# Designing a minibinder against a DinB family protein

The target is a DinB family protein from a Candidatus Bathyarchaeota archaeon.

Target sequence: MTKMTELPYYKLPDPPEKMNAAGLLIRFVDTLGFRYRWATEGLREEDMDFQPCDSSMTFGDLMEHLYSLIAVTDTFITGKEHERGASMSLEERRKISLEILAELREKLHDLDEDYLEKRRWYVPWSGKEYPIWFLINGPFSDALTHVGQVASWRRINGNPILGANVFFGTPPKEE

Starting binder sequence: SAIAYLFAYAKENPDELSNSELMMAAFIARTVARFGGPEDAELAREMLAYIAEVDEERRRRRS

Structure prediction before any mutation:
């Protein structure tokens, strides 16, 4: 297991100073990172074949999907390309997902409000451009809901998460 | 349908979609597979399988 202090989001970072568009986005990116960090702690390769029912994704598919949503969240804001997660190990996806979010929150500190207001993602198959609103209701919110699924599926599978305090942003207490 | 058009676009242009465009297309396809009507959901599942093939082929060419 990677050393706990080497992964981003051991604690929830302090809130940004300003309550503006960038500040709110930083706060949401940080809470996704903190929740993901502790929801995925102690997840095992043997868990990746689990599915709660026959019509469900496997845990492995869920984790690949969650990586892709995090990568697309960054791309939607910054335009940066990311590798496809299909060949990554569980530990690689986790590490890279956390690094993407930690780097994204730093980039957001450097963006002015005009940038976010004007940011568009062009999709070639439709000829449309999507403003940041579509990031919010699409990939970002979907990622948050799937972090909740990780916690639920771990409980059902008998490998429950550690109890981080998500309200105060503090790691699980050591026993 | 919109998912049929996206799938046709992807098949016609297999090397033109960037990784981020493939990830967004997969997000759309997963949404349609969950919430779309039966015909569109089936196309969406086929498209997800096709994207997996694109991933495999790109990986082979890199090695």

Every structure and every effect on binding described here is computed, not measured.

## Binder helix 2 and the surface around target Arg84

The first candidate changes Met23 to Asp and Arg30 to Trp, both in binder helix 2. Predicted affinity rises, and this becomes the parent. Met23 lay against target Ser68, Ala71, Val72, His82 and Arg84; Asp23 covers less ground but hydrogen-bonds to Ser68 and forms a salt bridge with Arg84. Arg30 touched only target His65, whereas Trp30 also reaches Met57, Asp61, Leu62 and His146. Charge pairing, the broad indole ring or both could account for the gain.

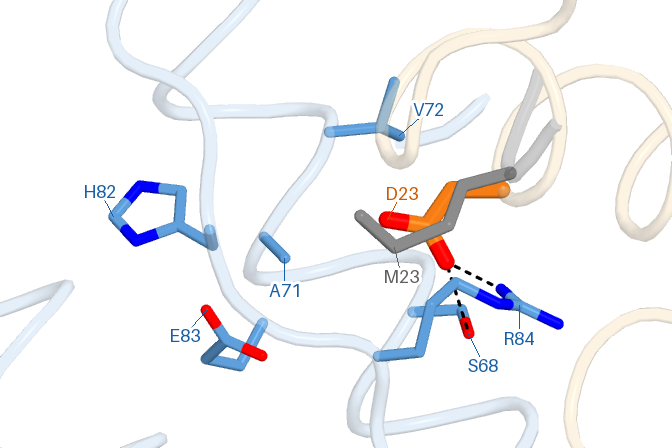
Met23 to Asp near target Ser68, Val72 and Arg84, with the old side chain gray, the new one orange and target residues blue. Throughout, dashed lines are the polar contacts of just the one model drawn; the description keeps to bonds found in a majority of the models.

Next, Asn19 to Gln in helix 2 joins Asp55 to Glu and Arg59 to Trp in helix 3. Computed binding goes down sharply. Gln19 loses the hydrogen bonds to target Glu81 and the His82 backbone, and Glu55 loses the salt bridge to target Arg84. Trp59 finds target Arg84 and Gly85, but the binder shifts and its Asp23 no longer hydrogen-bonds to Ser68. The larger side chains may upset a closely spaced polar network.

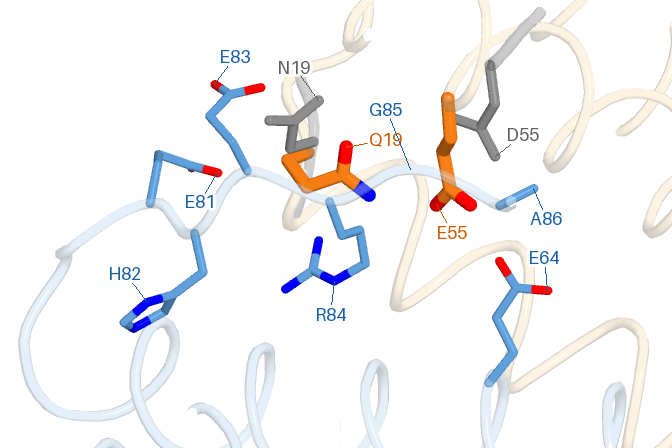
Asn19 to Gln and Asp55 to Glu, with target Glu64, Glu81, His82 and Arg84.

With Leu6 to Ala in helix 1 and Arg34 to Ala in helix 2, predicted affinity is essentially unchanged, and the parent stays. Ala6 still touches target Trp125, while Ala34 gives up a salt bridge to target Asp142. Neither the leucine's bulk nor that ion pair seems essential.

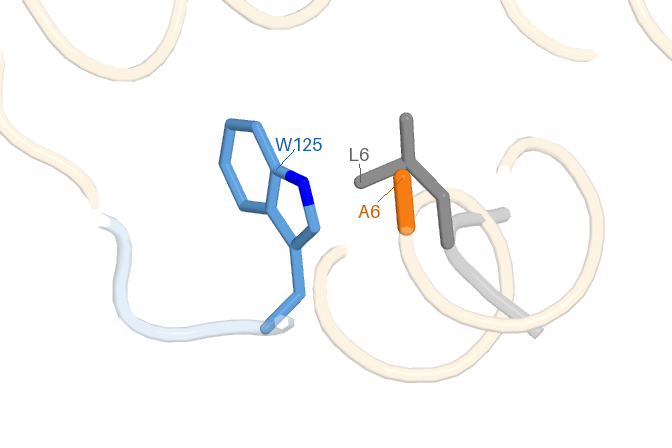
Leu6 to Ala beside target Trp125.

A candidate carrying Ser20 to Leu, Glu21 to Ser and Arg34 to Lys, all in helix 2, underperforms badly in silico. It cannot be placed reliably on the target, so only the old contacts offer clues. Ser20 hydrogen-bonds to target Glu81 and sits against Thr75, Glu21 touches target Pro124, and Arg34 pairs with Asp142. Trading the small serine hydroxyl for a bulky hydrocarbon is a plausible cause.

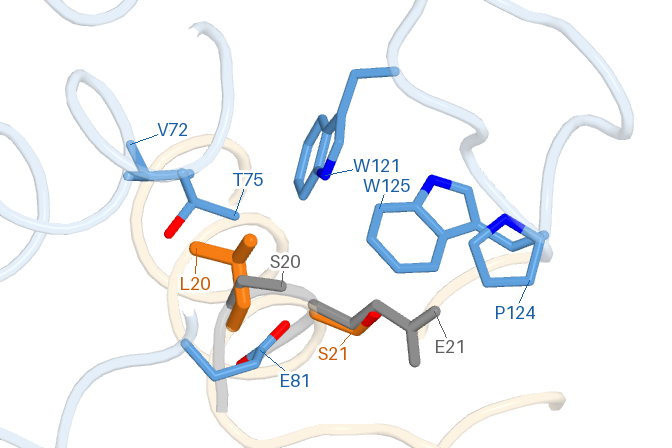
Ser20 to Leu and Glu21 to Ser, laid onto the parent's pose, with target Thr75, Glu81 and Pro124.

Changing Ser18 to Met, in the loop before helix 2, along with Asp23 to Arg makes predicted affinity fall steeply. Met18 rests on target Glu81, which the serine only grazed. Arg23 gains hydrogen bonds to the backbone of target His82 and Glu83, but puts a positive charge beside Arg84. Replacing a salt bridge with repulsion probably outweighs the added contacts.

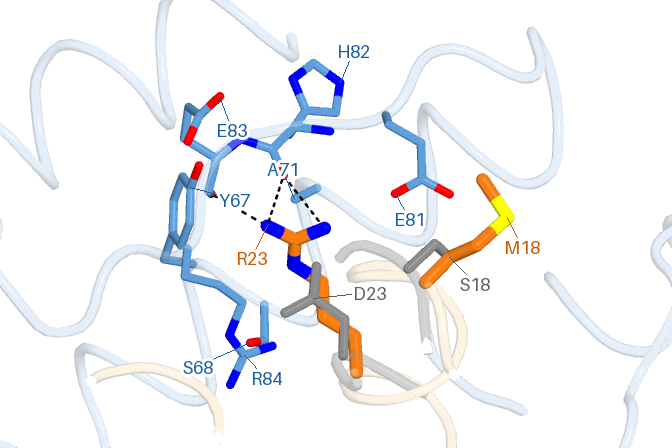
Asp23 to Arg and Ser18 to Met, with target Ser68, Glu81, His82 and Arg84.

Leu22 to Ile and Phe27 to Gln come together in helix 2, and computed binding goes down. Ile22 keeps the leucine's contact with target Arg84. Gln27 retains target Leu69 and Pro139 and adds His65, but leaves Gly138 and Asp142. A polar amide may be a poor partner for the leucine and proline there.

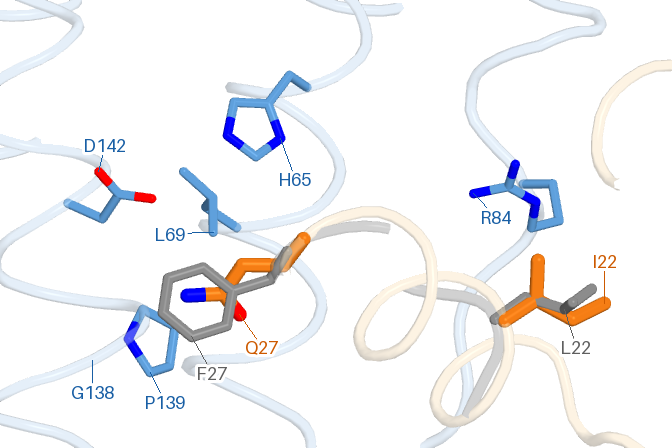
Phe27 to Gln and Leu22 to Ile, with target His65, Leu69, Arg84 and Pro139.

The combination of Glu21 to Gln, Leu22 to Gln and Asp55 to Val underperforms by a wide margin in silico. No dependable binding mode emerges. In the parent, Glu21 meets target Pro124, while Leu22 and Asp55 both lie against target Arg84. Valine cannot keep the salt bridge and glutamine is less hydrophobic than leucine, so the hold on that arginine may suffer twice.

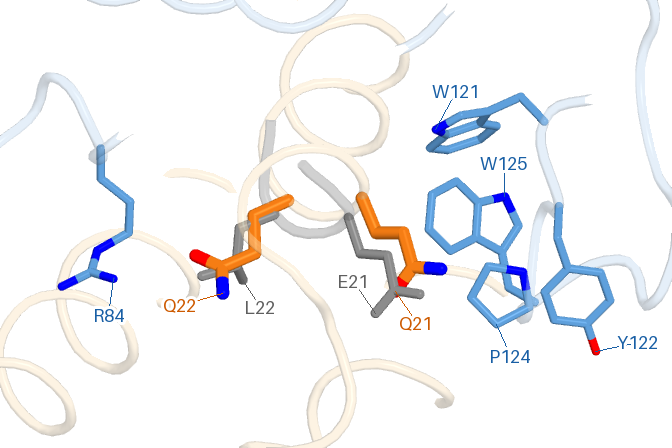
Glu21 to Gln and Leu22 to Gln, with target Arg84, Pro124 and Trp125.

When Leu6 to Phe, Asn19 to Gln and Leu22 to Lys are combined, predicted affinity falls a long way. The binder's placement is again uncertain. Leu6 normally touches target Trp125, and Asn19 and Leu22 both touch target Arg84. Lysine would bring like charge close to that arginine, and glutamine could disturb the hydrogen bonds of Asn19.

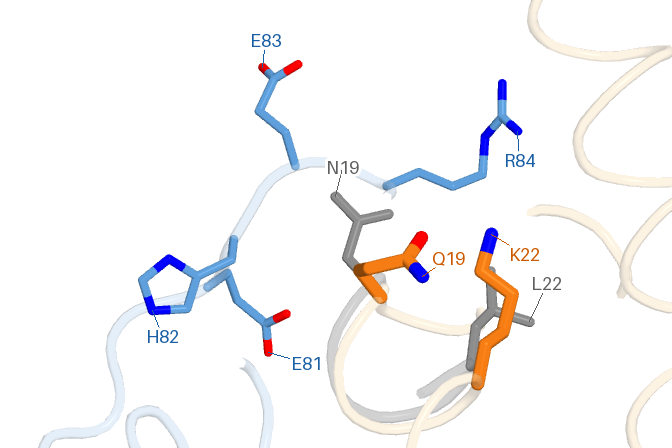
Asn19 to Gln and Leu22 to Lys beside target Glu81, His82, Glu83 and Arg84.

## The target helix bearing His65, Ser68 and Leu69

Leu6 to Phe and Asn19 to Gln appear again, now with Phe27 to His. This candidate underperforms the parent in silico. Phe6 stays on target Trp125, and His27 keeps the old ring's contacts while adding a hydrogen bond to target Asp142. However, Gln19 loses the bond to the target His82 backbone, and binder Trp30 leaves target Leu62 and His146. The loss is milder than the previous one, suggesting that Lys22 is harder to accommodate than His27.

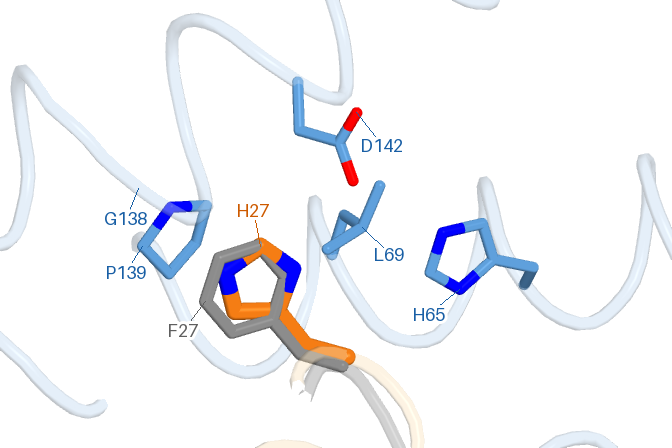
Phe27 to His among target Leu69, Gly138, Pro139 and Asp142.

Computed binding goes far down with Asp23 to Tyr and Ala25 to Val in helix 2. There is no trustworthy model of this complex. Tyrosine would remove the charge that pairs with target Arg84 and might crowd Ser68 and Val72, while valine adds bulk where Ala25 meets target Trp125.

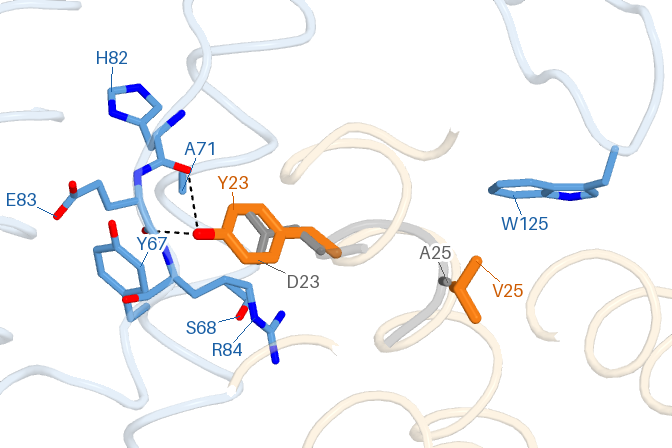
Asp23 to Tyr and Ala25 to Val, with target Ser68, Arg84 and Trp125.

Pairing Asp23 to Tyr with Ile51 to Val in helix 3 also makes predicted affinity fall sharply, and leaves the binding geometry unresolved. Ile51 only brushes target Arg84 in the parent, so the tyrosine shared by these two candidates is the likelier cause.

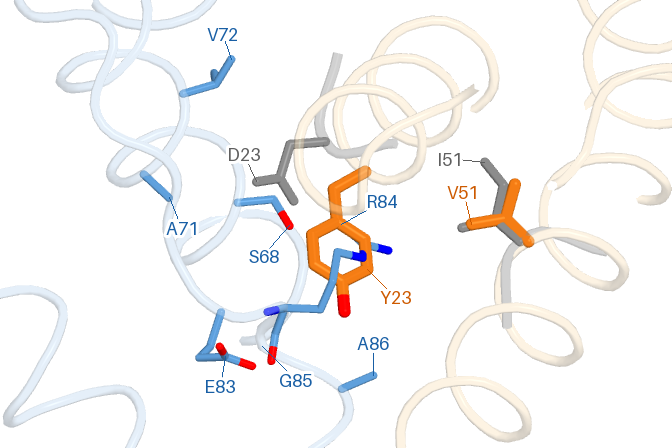
Asp23 to Tyr and Ile51 to Val, laid onto the parent's pose, with target Ser68, Val72 and Arg84.

Asn19 to Asp with Phe27 to Tyr gives a candidate that greatly underperforms in silico. Asp19 still touches target Arg84 but loses the hydrogen bonds to Glu81 and His82, perhaps because Glu81 repels it. Tyr27 keeps target Leu69 and Asp142 but loses Gly138 and Pro139, so its hydroxyl may also fit poorly.

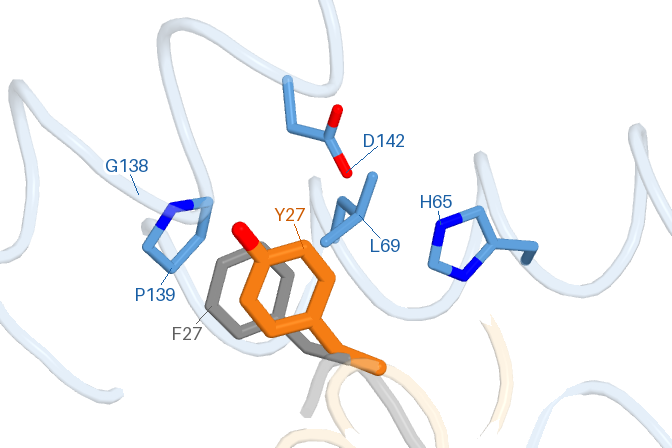
Phe27 to Tyr, with target Leu69, Gly138, Pro139 and Asp142.

Helix 2 then takes Glu21 to Gln, Ala26 to Ser and Phe27 to Ile. Computed binding goes up, and all three substitutions pass into the new parent. Gln21 adds target Trp125 to its Pro124 contact, and Ser26 grazes target Ser68 and Arg84, where alanine had no steady partner. Ile27 leaves target Gly138, Pro139 and Asp142 to lie against His65, Ser68, Leu69 and Val72. A compact, branched hydrophobe may suit this helical face, though its share of the gain cannot be separated from the others.

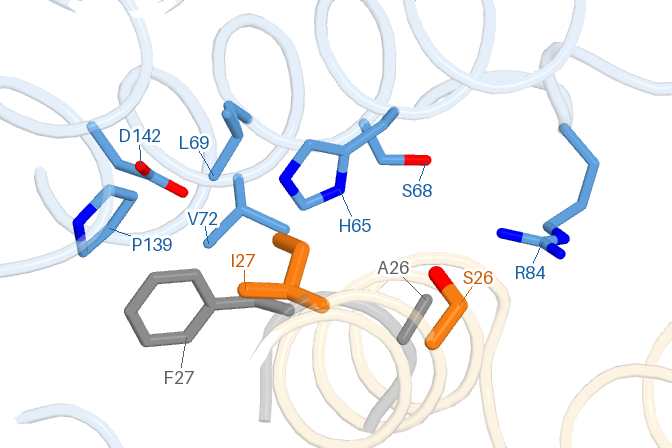
Phe27 to Ile and Ala26 to Ser, with target His65, Ser68, Leu69, Val72 and Arg84.

## The binder's loops and flanking helices

On this parent, Ser18 to Thr and Asp55 to Glu lower predicted affinity. Thr18 preserves the serine's hydrogen bond to target Glu81. Glu55 keeps the salt bridge to target Arg84 and remains near the like-charged Glu64, losing only the contact with Ala86. So small a difference does not clearly explain the result.

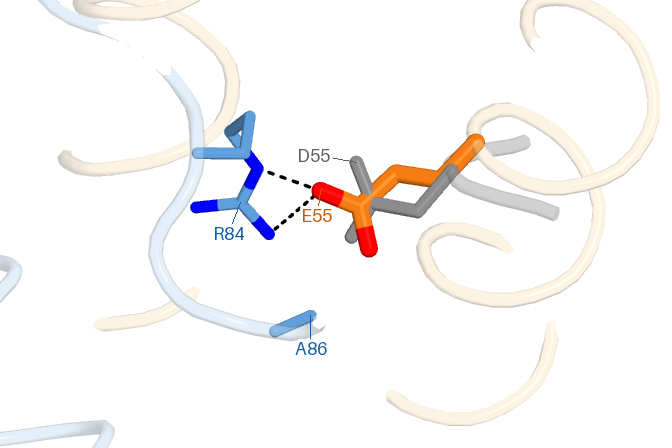
Asp55 to Glu beside target Arg84 and Ala86.

Ala2 to Glu in helix 1 and Gly37 to Ser in the loop after helix 2 leave computed binding about where it was. Neither position has a lasting target contact before or after, and neither substitution is carried forward.

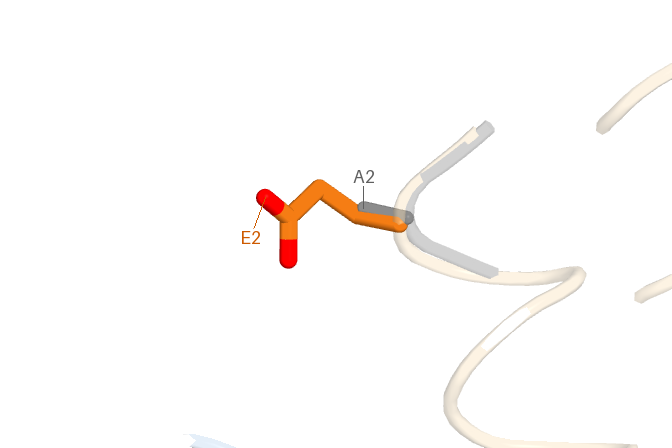
Ala2 to Glu, with no target residue near enough to be drawn.

With Leu22 to Gln, Ile27 to Tyr and Asp55 to Gln, predicted affinity falls heavily. Gln22 trades packing for a hydrogen bond to target Arg84, and neutral Gln55 touches that arginine without a salt bridge. Tyr27 reaches target Gly138, Pro139 and Asp142 at the expense of Ser68 and Val72. The new contacts apparently do not repay the lost ion pair and packing.

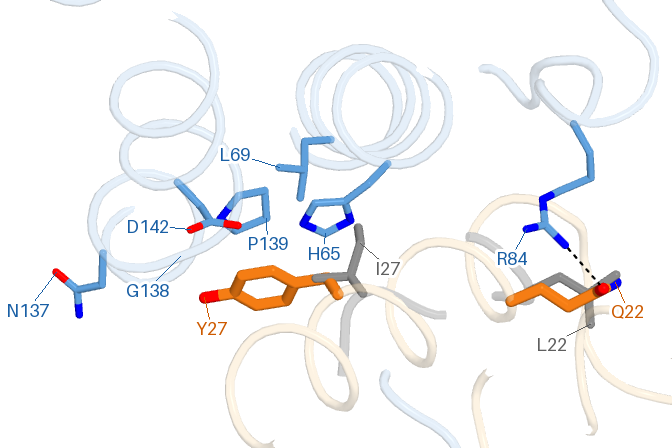
Ile27 to Tyr and Leu22 to Gln, with target His65, Leu69, Arg84, Pro139 and Asp142.

## The interface as a whole

The best design carries Met23 to Asp and Arg30 to Trp, followed by Glu21 to Gln, Ala26 to Ser and Phe27 to Ile. It far outperforms the starting binder in silico, and its interface is modelled with confidence.

Final binder sequence: SAIAYLFAYAKENPDELSNSQLDMASIIAWTVARFGGPEDAELAREMLAYIAEVDEERRRRRS

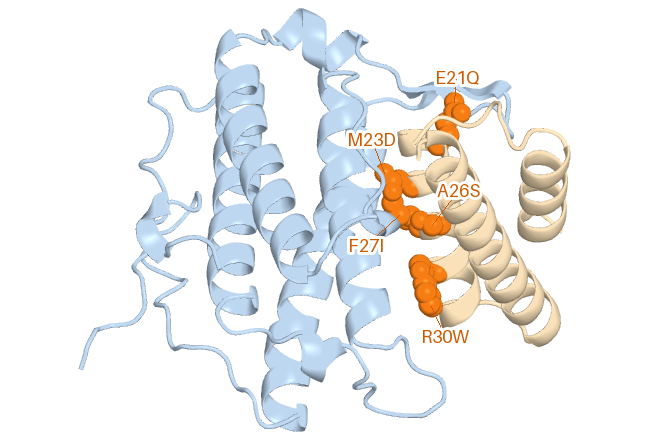
The final complex, with the target pale blue, the binder pale orange and side chains that differ from the start as orange spheres.

The predictions favor a binder that surrounds target Arg84, with aspartates at positions 23 and 55 for salt bridges and leucine at 22 for packing. Nearby, they favor short, neutral polar side chains: binder Ser18, Asn19 and Ser20 hydrogen-bond to target Glu81, and Asn19 also to the His82 backbone. Along the target helix, the preferred combination has isoleucine at binder position 27 and tryptophan at 30. Target Trp125 is covered by a largely hydrophobic group of binder residues, Tyr5, Leu6, Tyr9, Gln21, Met24 and Ile28, though most of these were never varied. Binder positions 2, 6, 34 and 37 appear tolerant of some change.

The predictions disfavor candidates with arginine or tyrosine at 23, a polar or charged residue at 22, glutamine, histidine or tyrosine at 27, leucine at 20, or any tested replacement of Asn19 or Asp55. Because substitutions always came in groups, these preferences are inferences, firmest where the same pattern recurs with different companions.